Side-chain choices in a minibinder against an Fe-S metabolism protein

The target is an Fe-S metabolism associated domain-containing protein.

Target sequence: MIIEKIKAKGMEISVLEGTDRLQYLIDIANDAAELDNQYKIHDNKIAGCASNLWVVGSKQSNDTMVYRFDADAFITKGTAKLVIDLLNNEQIAEISKLSKNDFKNLGILELLTAQRQSGLSNLIDTLISIAKKNLA

Starting binder sequence: HKTQEQIDEMEELADPVLNFLAKKGIITLKEYVKGAENIDLAIKIGKKYYDKLDDETKDAFDELIKIHNQ

This is the structural model for those sequences.
Amino acid sequence: MIIEKIKAKGMEISVLEGTDRLQYLIDIANDAAELDNQYKIHDNKIAGCASNLWVVGSKQSNDTMVYRFDADAFITKGTAKLVIDLLNNEQIAEISKLSKNDFKNLGILELLTAQRQSGLSNLIDTLISIAKKNLA
Amino acid sequence: HKTQEQIDEMEELADPVLNFLAKKGIITLKEYVKGAENIDLAIKIGKKYYDKLDDETKDAFDELIKIHNQ
Repeated sequence: MIIEKIKAKGMEISVLEGTDRLQYLIDIANDAAELDNQYKIHDNKIAGCASNLWVVGSKQSNDTMVYRFDADAFITKGTAKLVIDLLNNEQIAEISKLSKNDFKNLGILELLTAQRQSGLSNLIDTLISIAKKNLA
Repeated sequence: HKTQEQIDEMEELADPVLNFLAKKGIITLKEYVKGAENIDLAIKIGKKYYDKLDDETKDAFDELIKIHNQ
């Protein structure tokens, strides 16, 4: 269940102390794949982010989603990867049932400025919207 | 002294400075993280490497210093 994955990830992050939570985000950002430049277009860009964040998503033959992304800033890229890894290869129908509030259990909002929290909110809405468009 | 809004703005202005320096290999990712959590350290880093910043990043750093000195 996606909600249980979110809670479990939040518990993993919660045991990190001091700077280790931010270091975790930066480390996963550094390991994230790059997005092909053909997809780094305005239509794929997440609104409300101070830096660039691009996201694309496609349906797989087993009715699961695969999202790909890239970002210019380490914090943005790490935050996006954390969220997207929870949704990749999950059922479209299950992603479509989620809301922004379900992601509060990640426990990362305190690491983010208000603008970055707004960007995260817009990212989550976009991921869910892409899944919903693939339901039919 | 500073409101939460000013603190957030300072952190937002520091991040492009730290990102630029880390991407150029001038600071390590470890140094990036320390600066991201400590604005006084971010300011020290930006001052130390100011001449290596591009014009846009210098503009962000100059505004950070302006807010810091208020």

All structures and outcomes here are computed predictions, and none has been confirmed by experiment.

Trial 1. What happens to the starting binder with glutamine in place of Asn19 and lysine in place of Leu29? Asn19 touches target Ala73 and hydrogen-bonds to the backbone of target Phe74, while Leu29 rests against target Ile26, Asn30 and Phe74.

Result: Predicted affinity is far lower, with no reliable binding arrangement, so the start remains the working design. Lysine's charge may suit that largely hydrophobic patch poorly, though either mutation could be responsible.

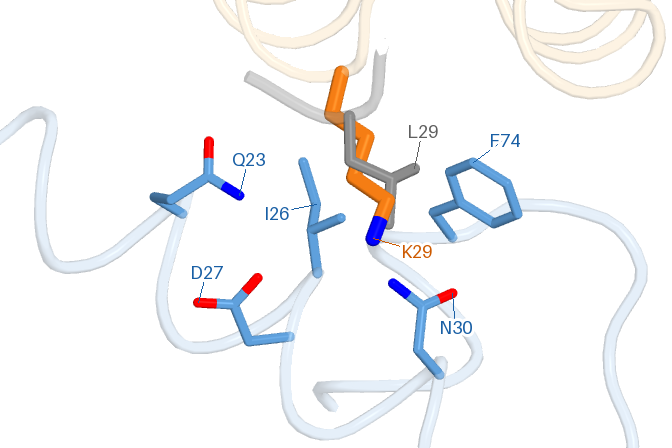
Lysine (orange) in place of binder Leu29 (gray), with target residues including Ile26, Asn30 and Phe74 in blue. Each close-up shows one of several predicted models, with close polar atoms joined by dashes; a bond that most other predictions lack is treated as absent in the text.

Trial 2. What about aspartate in place of Glu12 and alanine in place of Asp59? Glu12, on binder helix 1, hydrogen-bonds to target Thr113 and touches target Gln115. Asp59, on helix 4, has no lasting target contact.

Result: Predicted affinity is higher, and both mutations enter the working design. Asp12 keeps the Thr113 bond, leaves Gln115 and forms a salt bridge with target Arg116, while binder Asp8 gains a hydrogen bond to the backbone of target Ala114. The shorter acid plausibly fits better, although its effect is not isolated.

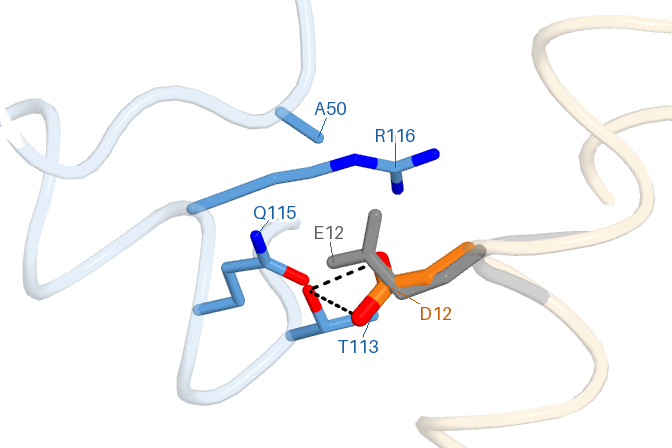
Aspartate in place of binder Glu12, near target Thr113, Gln115 and Arg116.

Trial 3. How does the binder fare with leucine in place of Asp12 and glutamine in place of Ala22? Asp12 engages target Thr113 and Arg116, whereas Ala22 only grazes target Phe74.

Result: Far lower predicted affinity, without a dependable pose, rules out the pair. Leucine cannot make aspartate's polar bonds, which may account for the drop.

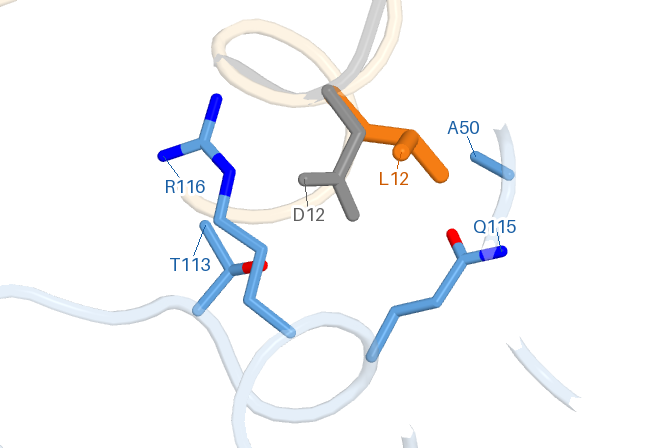
Leucine in place of binder Asp12, overlaid on the earlier pose beside target Thr113 and Arg116.

Trial 4. On binder helix 2, Val33 meets target Leu22, Gln23 and Ile26, and Glu37 meets target Thr19 and Leu22. What follows from tyrosine in place of Val33 and threonine in place of Glu37?

Result: Predicted affinity is much lower, the docking is uncertain, and neither mutation is kept. Tyrosine may be too bulky against this target helix, or threonine too short to reach it.

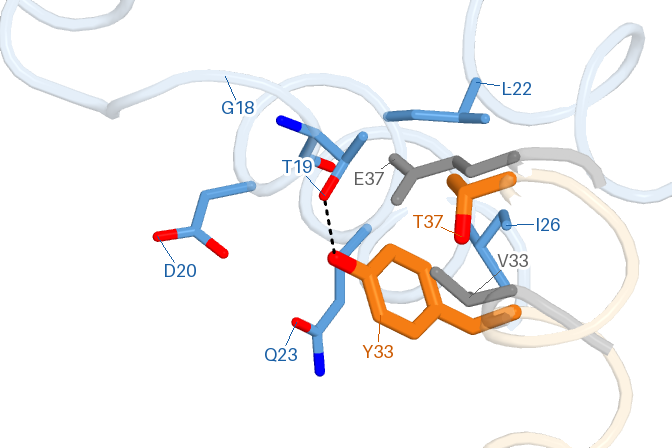
Tyrosine and threonine in place of binder Val33 and Glu37, near target Thr19, Leu22 and Ile26.

Trial 5. What if the binder has valine in place of Asp15 and histidine in place of Glu37? Asp15, on helix 1, forms a salt bridge with target Arg116, and Glu37 lies against target Thr19 and Leu22.

Result: The working design stands, since predicted affinity is far lower and no convincing complex emerges. Losing the salt bridge is a likely cause, though histidine may contribute.

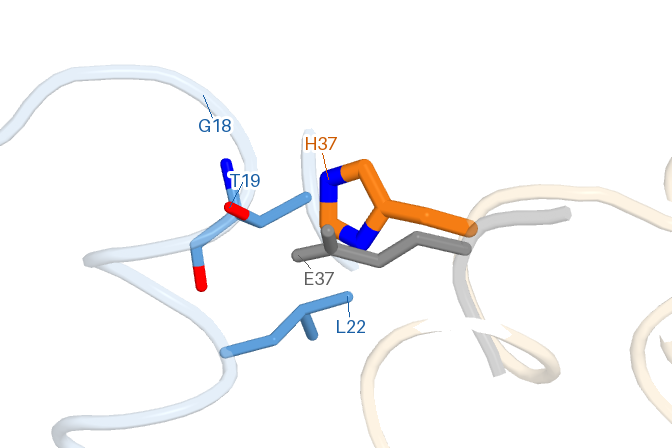
Histidine in place of binder Glu37, near target Gly18, Thr19 and Leu22.

Trial 6. Binder Asp12 bonds with target Thr113 and Arg116. What does asparagine in place of Asp12 do on its own?

Result: Predicted affinity is far lower and the binder cannot be placed reliably, so aspartate stays. Asparagine has nearly the same shape but is neutral, suggesting that negative charge matters here.

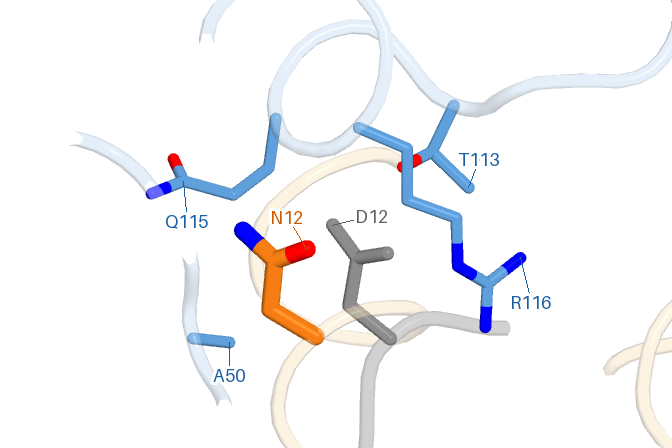
Asparagine in place of binder Asp12, near target Thr113 and Arg116.

Trial 7. What comes of valine in place of Asp12 and asparagine in place of Glu37? The former binder residue contacts target Thr113 and Arg116, the latter target Thr19 and Leu22.

Result: The pair is discarded, with much lower predicted affinity and an unresolved pose. Given trial 6, removing the charge at position 12 could be explanation enough.

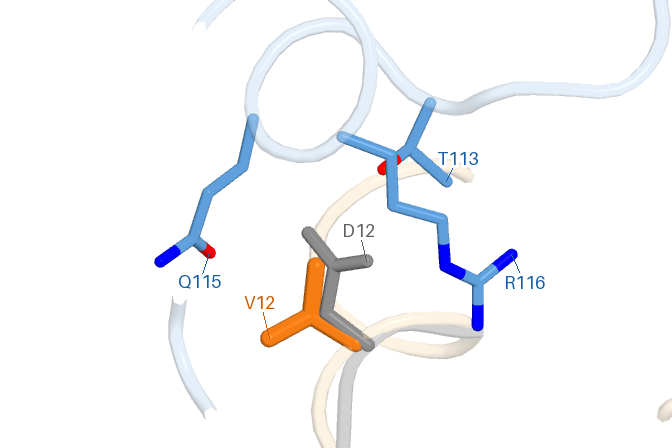
Valine in place of binder Asp12, overlaid on the earlier pose beside target Thr113 and Arg116.

Trial 8. Binder Asp15 pairs with target Arg116. What is the effect of glycine in place of Asp15 alone?

Result: Predicted affinity is far lower, with no trustworthy pose, and Asp15 is retained. Glycine removes the charged group and tends to loosen helices, and both effects may count.

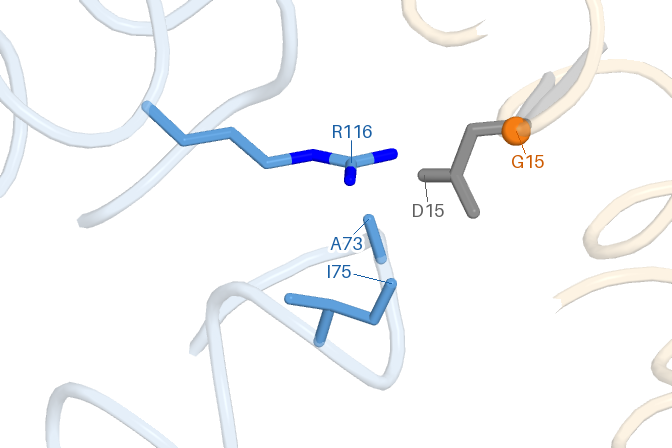
Glycine in place of binder Asp15, overlaid on the earlier pose beside target Ala73, Ile75 and Arg116.

Trial 9. How does binder helix 2 respond to methionine in place of Tyr32 and asparagine in place of Val33? Tyr32 sits against target Ile26, Phe74 and Ile75, and Val33 against target Leu22, Gln23 and Ile26.

Result: Much lower predicted affinity and an uncertain complex leave the working design unchanged. This mostly nonpolar surface probably prefers the aromatic ring, the hydrophobic valine or both.

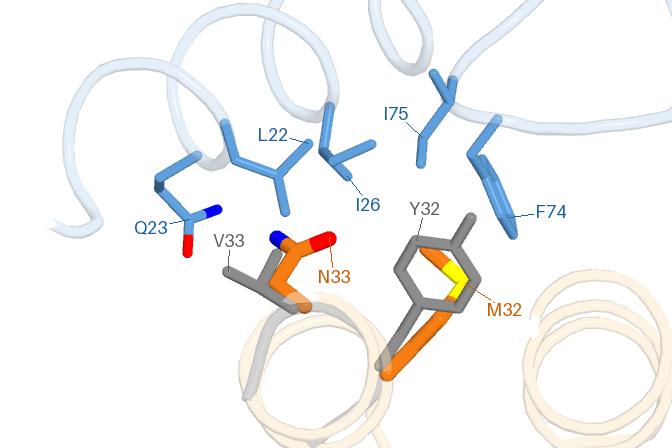
Methionine and asparagine in place of binder Tyr32 and Val33, overlaid on the earlier pose beside target Leu22, Ile26 and Phe74.

Trial 10. Binder Leu29 contacts target Ile26, Asn30 and Phe74, while binder Ala36 just brushes target Leu22. What should we expect from glutamate in place of Leu29 and glycine in place of Ala36?

Result: Predicted affinity is far lower, no clear binding mode appears, and both are dropped. As in trial 1, a charge at position 29 may be unwelcome, but glycine could also destabilize helix 2.

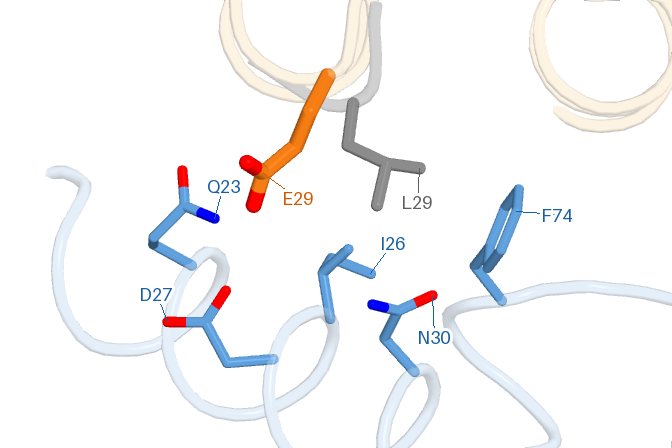
Glutamate in place of binder Leu29, overlaid on the earlier pose beside target Ile26, Asn30 and Phe74.

Trial 11. Binder Glu37 leans on target Thr19 and Leu22. What happens with methionine in place of Glu37?

Result: Predicted affinity is higher, and Met37 joins the working design. It touches the same target residues, so the contacts alone do not explain the gain. A long, uncharged side chain may better suit leucine and the methyl group of threonine.

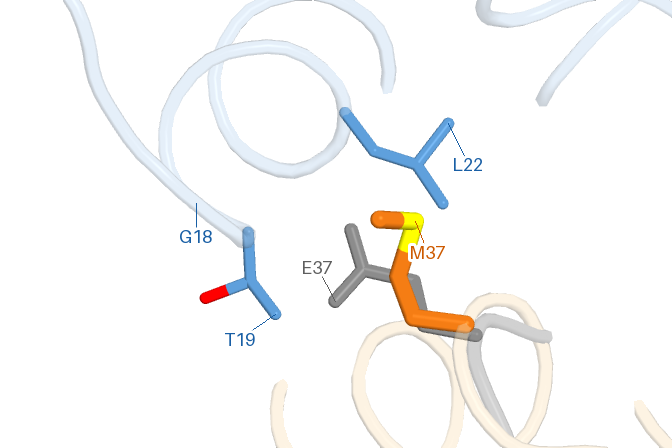
Methionine in place of binder Glu37, near target Gly18, Thr19 and Leu22.

Trial 12. What if the binder carries glutamate in place of Asp15 and glutamine in place of Asn19, each a carbon longer? Asp15 pairs with target Arg116, and Asn19 meets target Ala73 and the backbone of target Phe74.

Result: Predicted affinity is lower, and neither is adopted. Glu15 touches Arg116 but lacks the salt bridge. Gln19 hydrogen-bonds to the backbones of target Asp72 and Phe74, binder Met37 reaches target Gly18, and binder Leu29 loses target Asn30. The lost salt bridge may outweigh the added contacts.

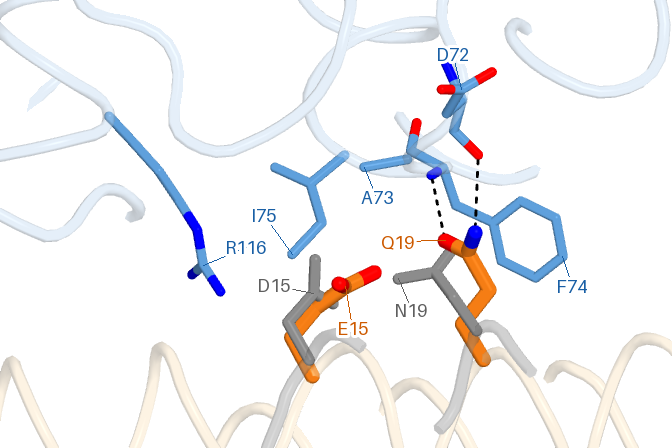
Glutamate and glutamine in place of binder Asp15 and Asn19, near target Asp72, Phe74 and Arg116.

Trial 13. How about phenylalanine in place of Asn19 and methionine in place of Tyr32? In the working design, Asn19 touches target Ala73 and bonds to the backbone of target Phe74, a residue that Tyr32 also contacts.

Result: With far lower predicted affinity and no credible pose, this variant is set aside. Phenylalanine's side chain cannot supply the hydrogen bond, and methionine lacks tyrosine's flat ring, so either could be at fault.

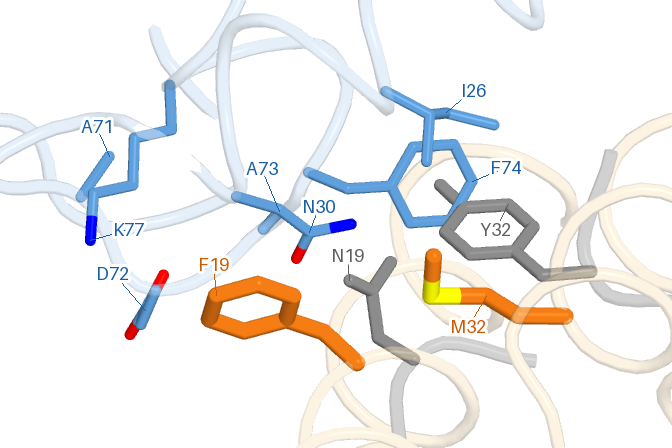
Phenylalanine and methionine in place of binder Asn19 and Tyr32, near target Ile26, Ala73 and Phe74.

Trial 14. Binder Asp8 touches target Thr113 and bonds to the backbone of target Ala114, while binder Asp12 engages target Thr113 and Arg116. What follows from asparagine in place of Asp8 and valine in place of Asp12?

Result: Predicted affinity is much lower and the placement doubtful, so both aspartates remain. Every variant with a neutral residue 12 has fared similarly, so this says little about position 8.

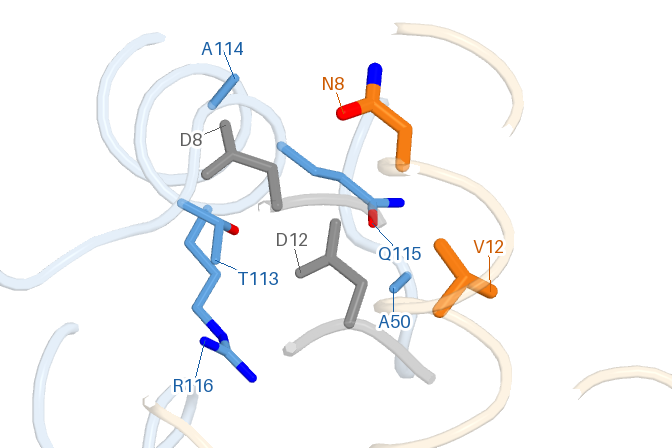
Asparagine and valine in place of binder Asp8 and Asp12, near target Thr113, Ala114 and Arg116.

Trial 15. What do lysine in place of Glu11 and valine in place of Ile65 bring? Glu11, on binder helix 1, touches target Thr113, while Ile65, on helix 4, makes no consistent target contact.

Result: Higher predicted affinity carries both into the working design. Lys11 still touches Thr113, and its backbone hydrogen-bonds to target Arg116, against which binder Asp15 now also nestles. Helix 1 may sit more snugly, but neither mutation can be credited alone.

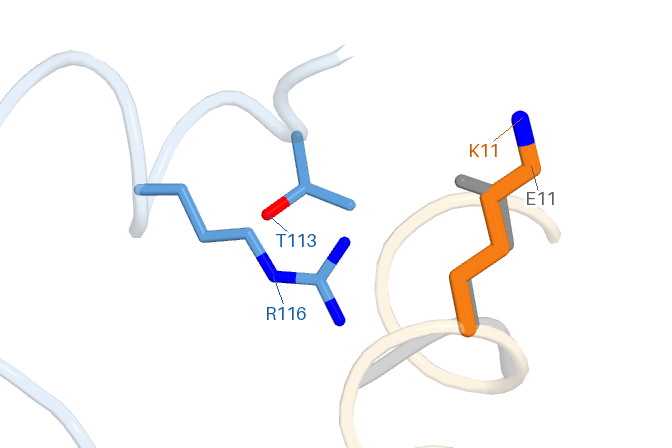
Lysine in place of binder Glu11, near target Thr113 and Arg116.

Trial 16. Binder Asp15 holds its salt bridge to target Arg116, and binder Ala22 now rests on target Phe74. What happens with tyrosine in place of Asp15 and isoleucine in place of Ala22?

Result: Predicted affinity is far lower, with no well-defined complex, and neither is kept. The missing charge is a probable cause, and the larger side chains may also crowd the interface.

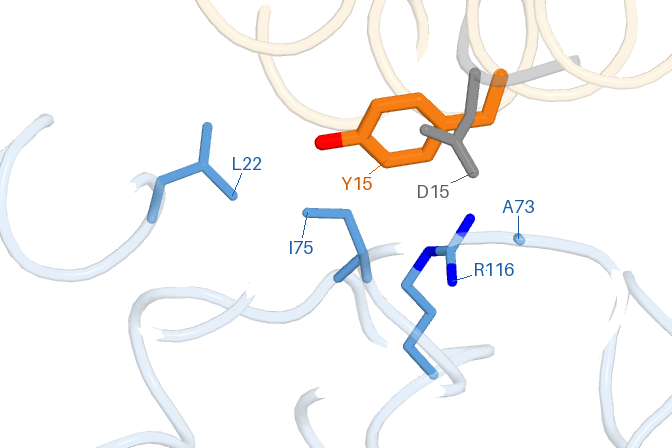
Tyrosine in place of binder Asp15, near target Ala73, Ile75 and Arg116.

The best design is that of trial 15, carrying Lys11, Asp12, Met37, Ala59 and Val65. Its interface is modelled with confidence, and its predicted affinity is far higher than the start's.

Final binder sequence: HKTQEQIDEMKDLADPVLNFLAKKGIITLKEYVKGAMNIDLAIKIGKKYYDKLDDETKAAFDELVKIHNQ

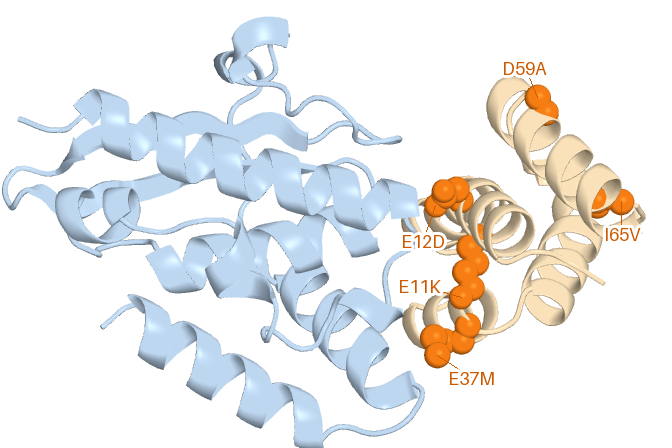
The whole final complex, with the target pale blue, the binder pale orange and side chains that differ from the start as orange spheres.

What, then, does this target want? On binder helix 1, the predictions favor aspartates at 12 and 15, both paired with target Arg116. Binder Asp8 and Lys11 lie against target Thr113, while binder Asn19 and Lys23 hydrogen-bond to the target backbone at Phe74 and Asp72. On helix 2, they favor hydrophobic or aromatic side chains, with Leu29, Tyr32, Val33 and Met37 covering the surface around target Leu22, Ile26 and Phe74.

The clearest things to avoid are a neutral residue at binder position 12 and the loss of aspartate at 15. Paired mutations also argue, less firmly, against charge at 29, losing the ring at 32, bulky or polar residues at 33, and larger side chains at 19 and 22.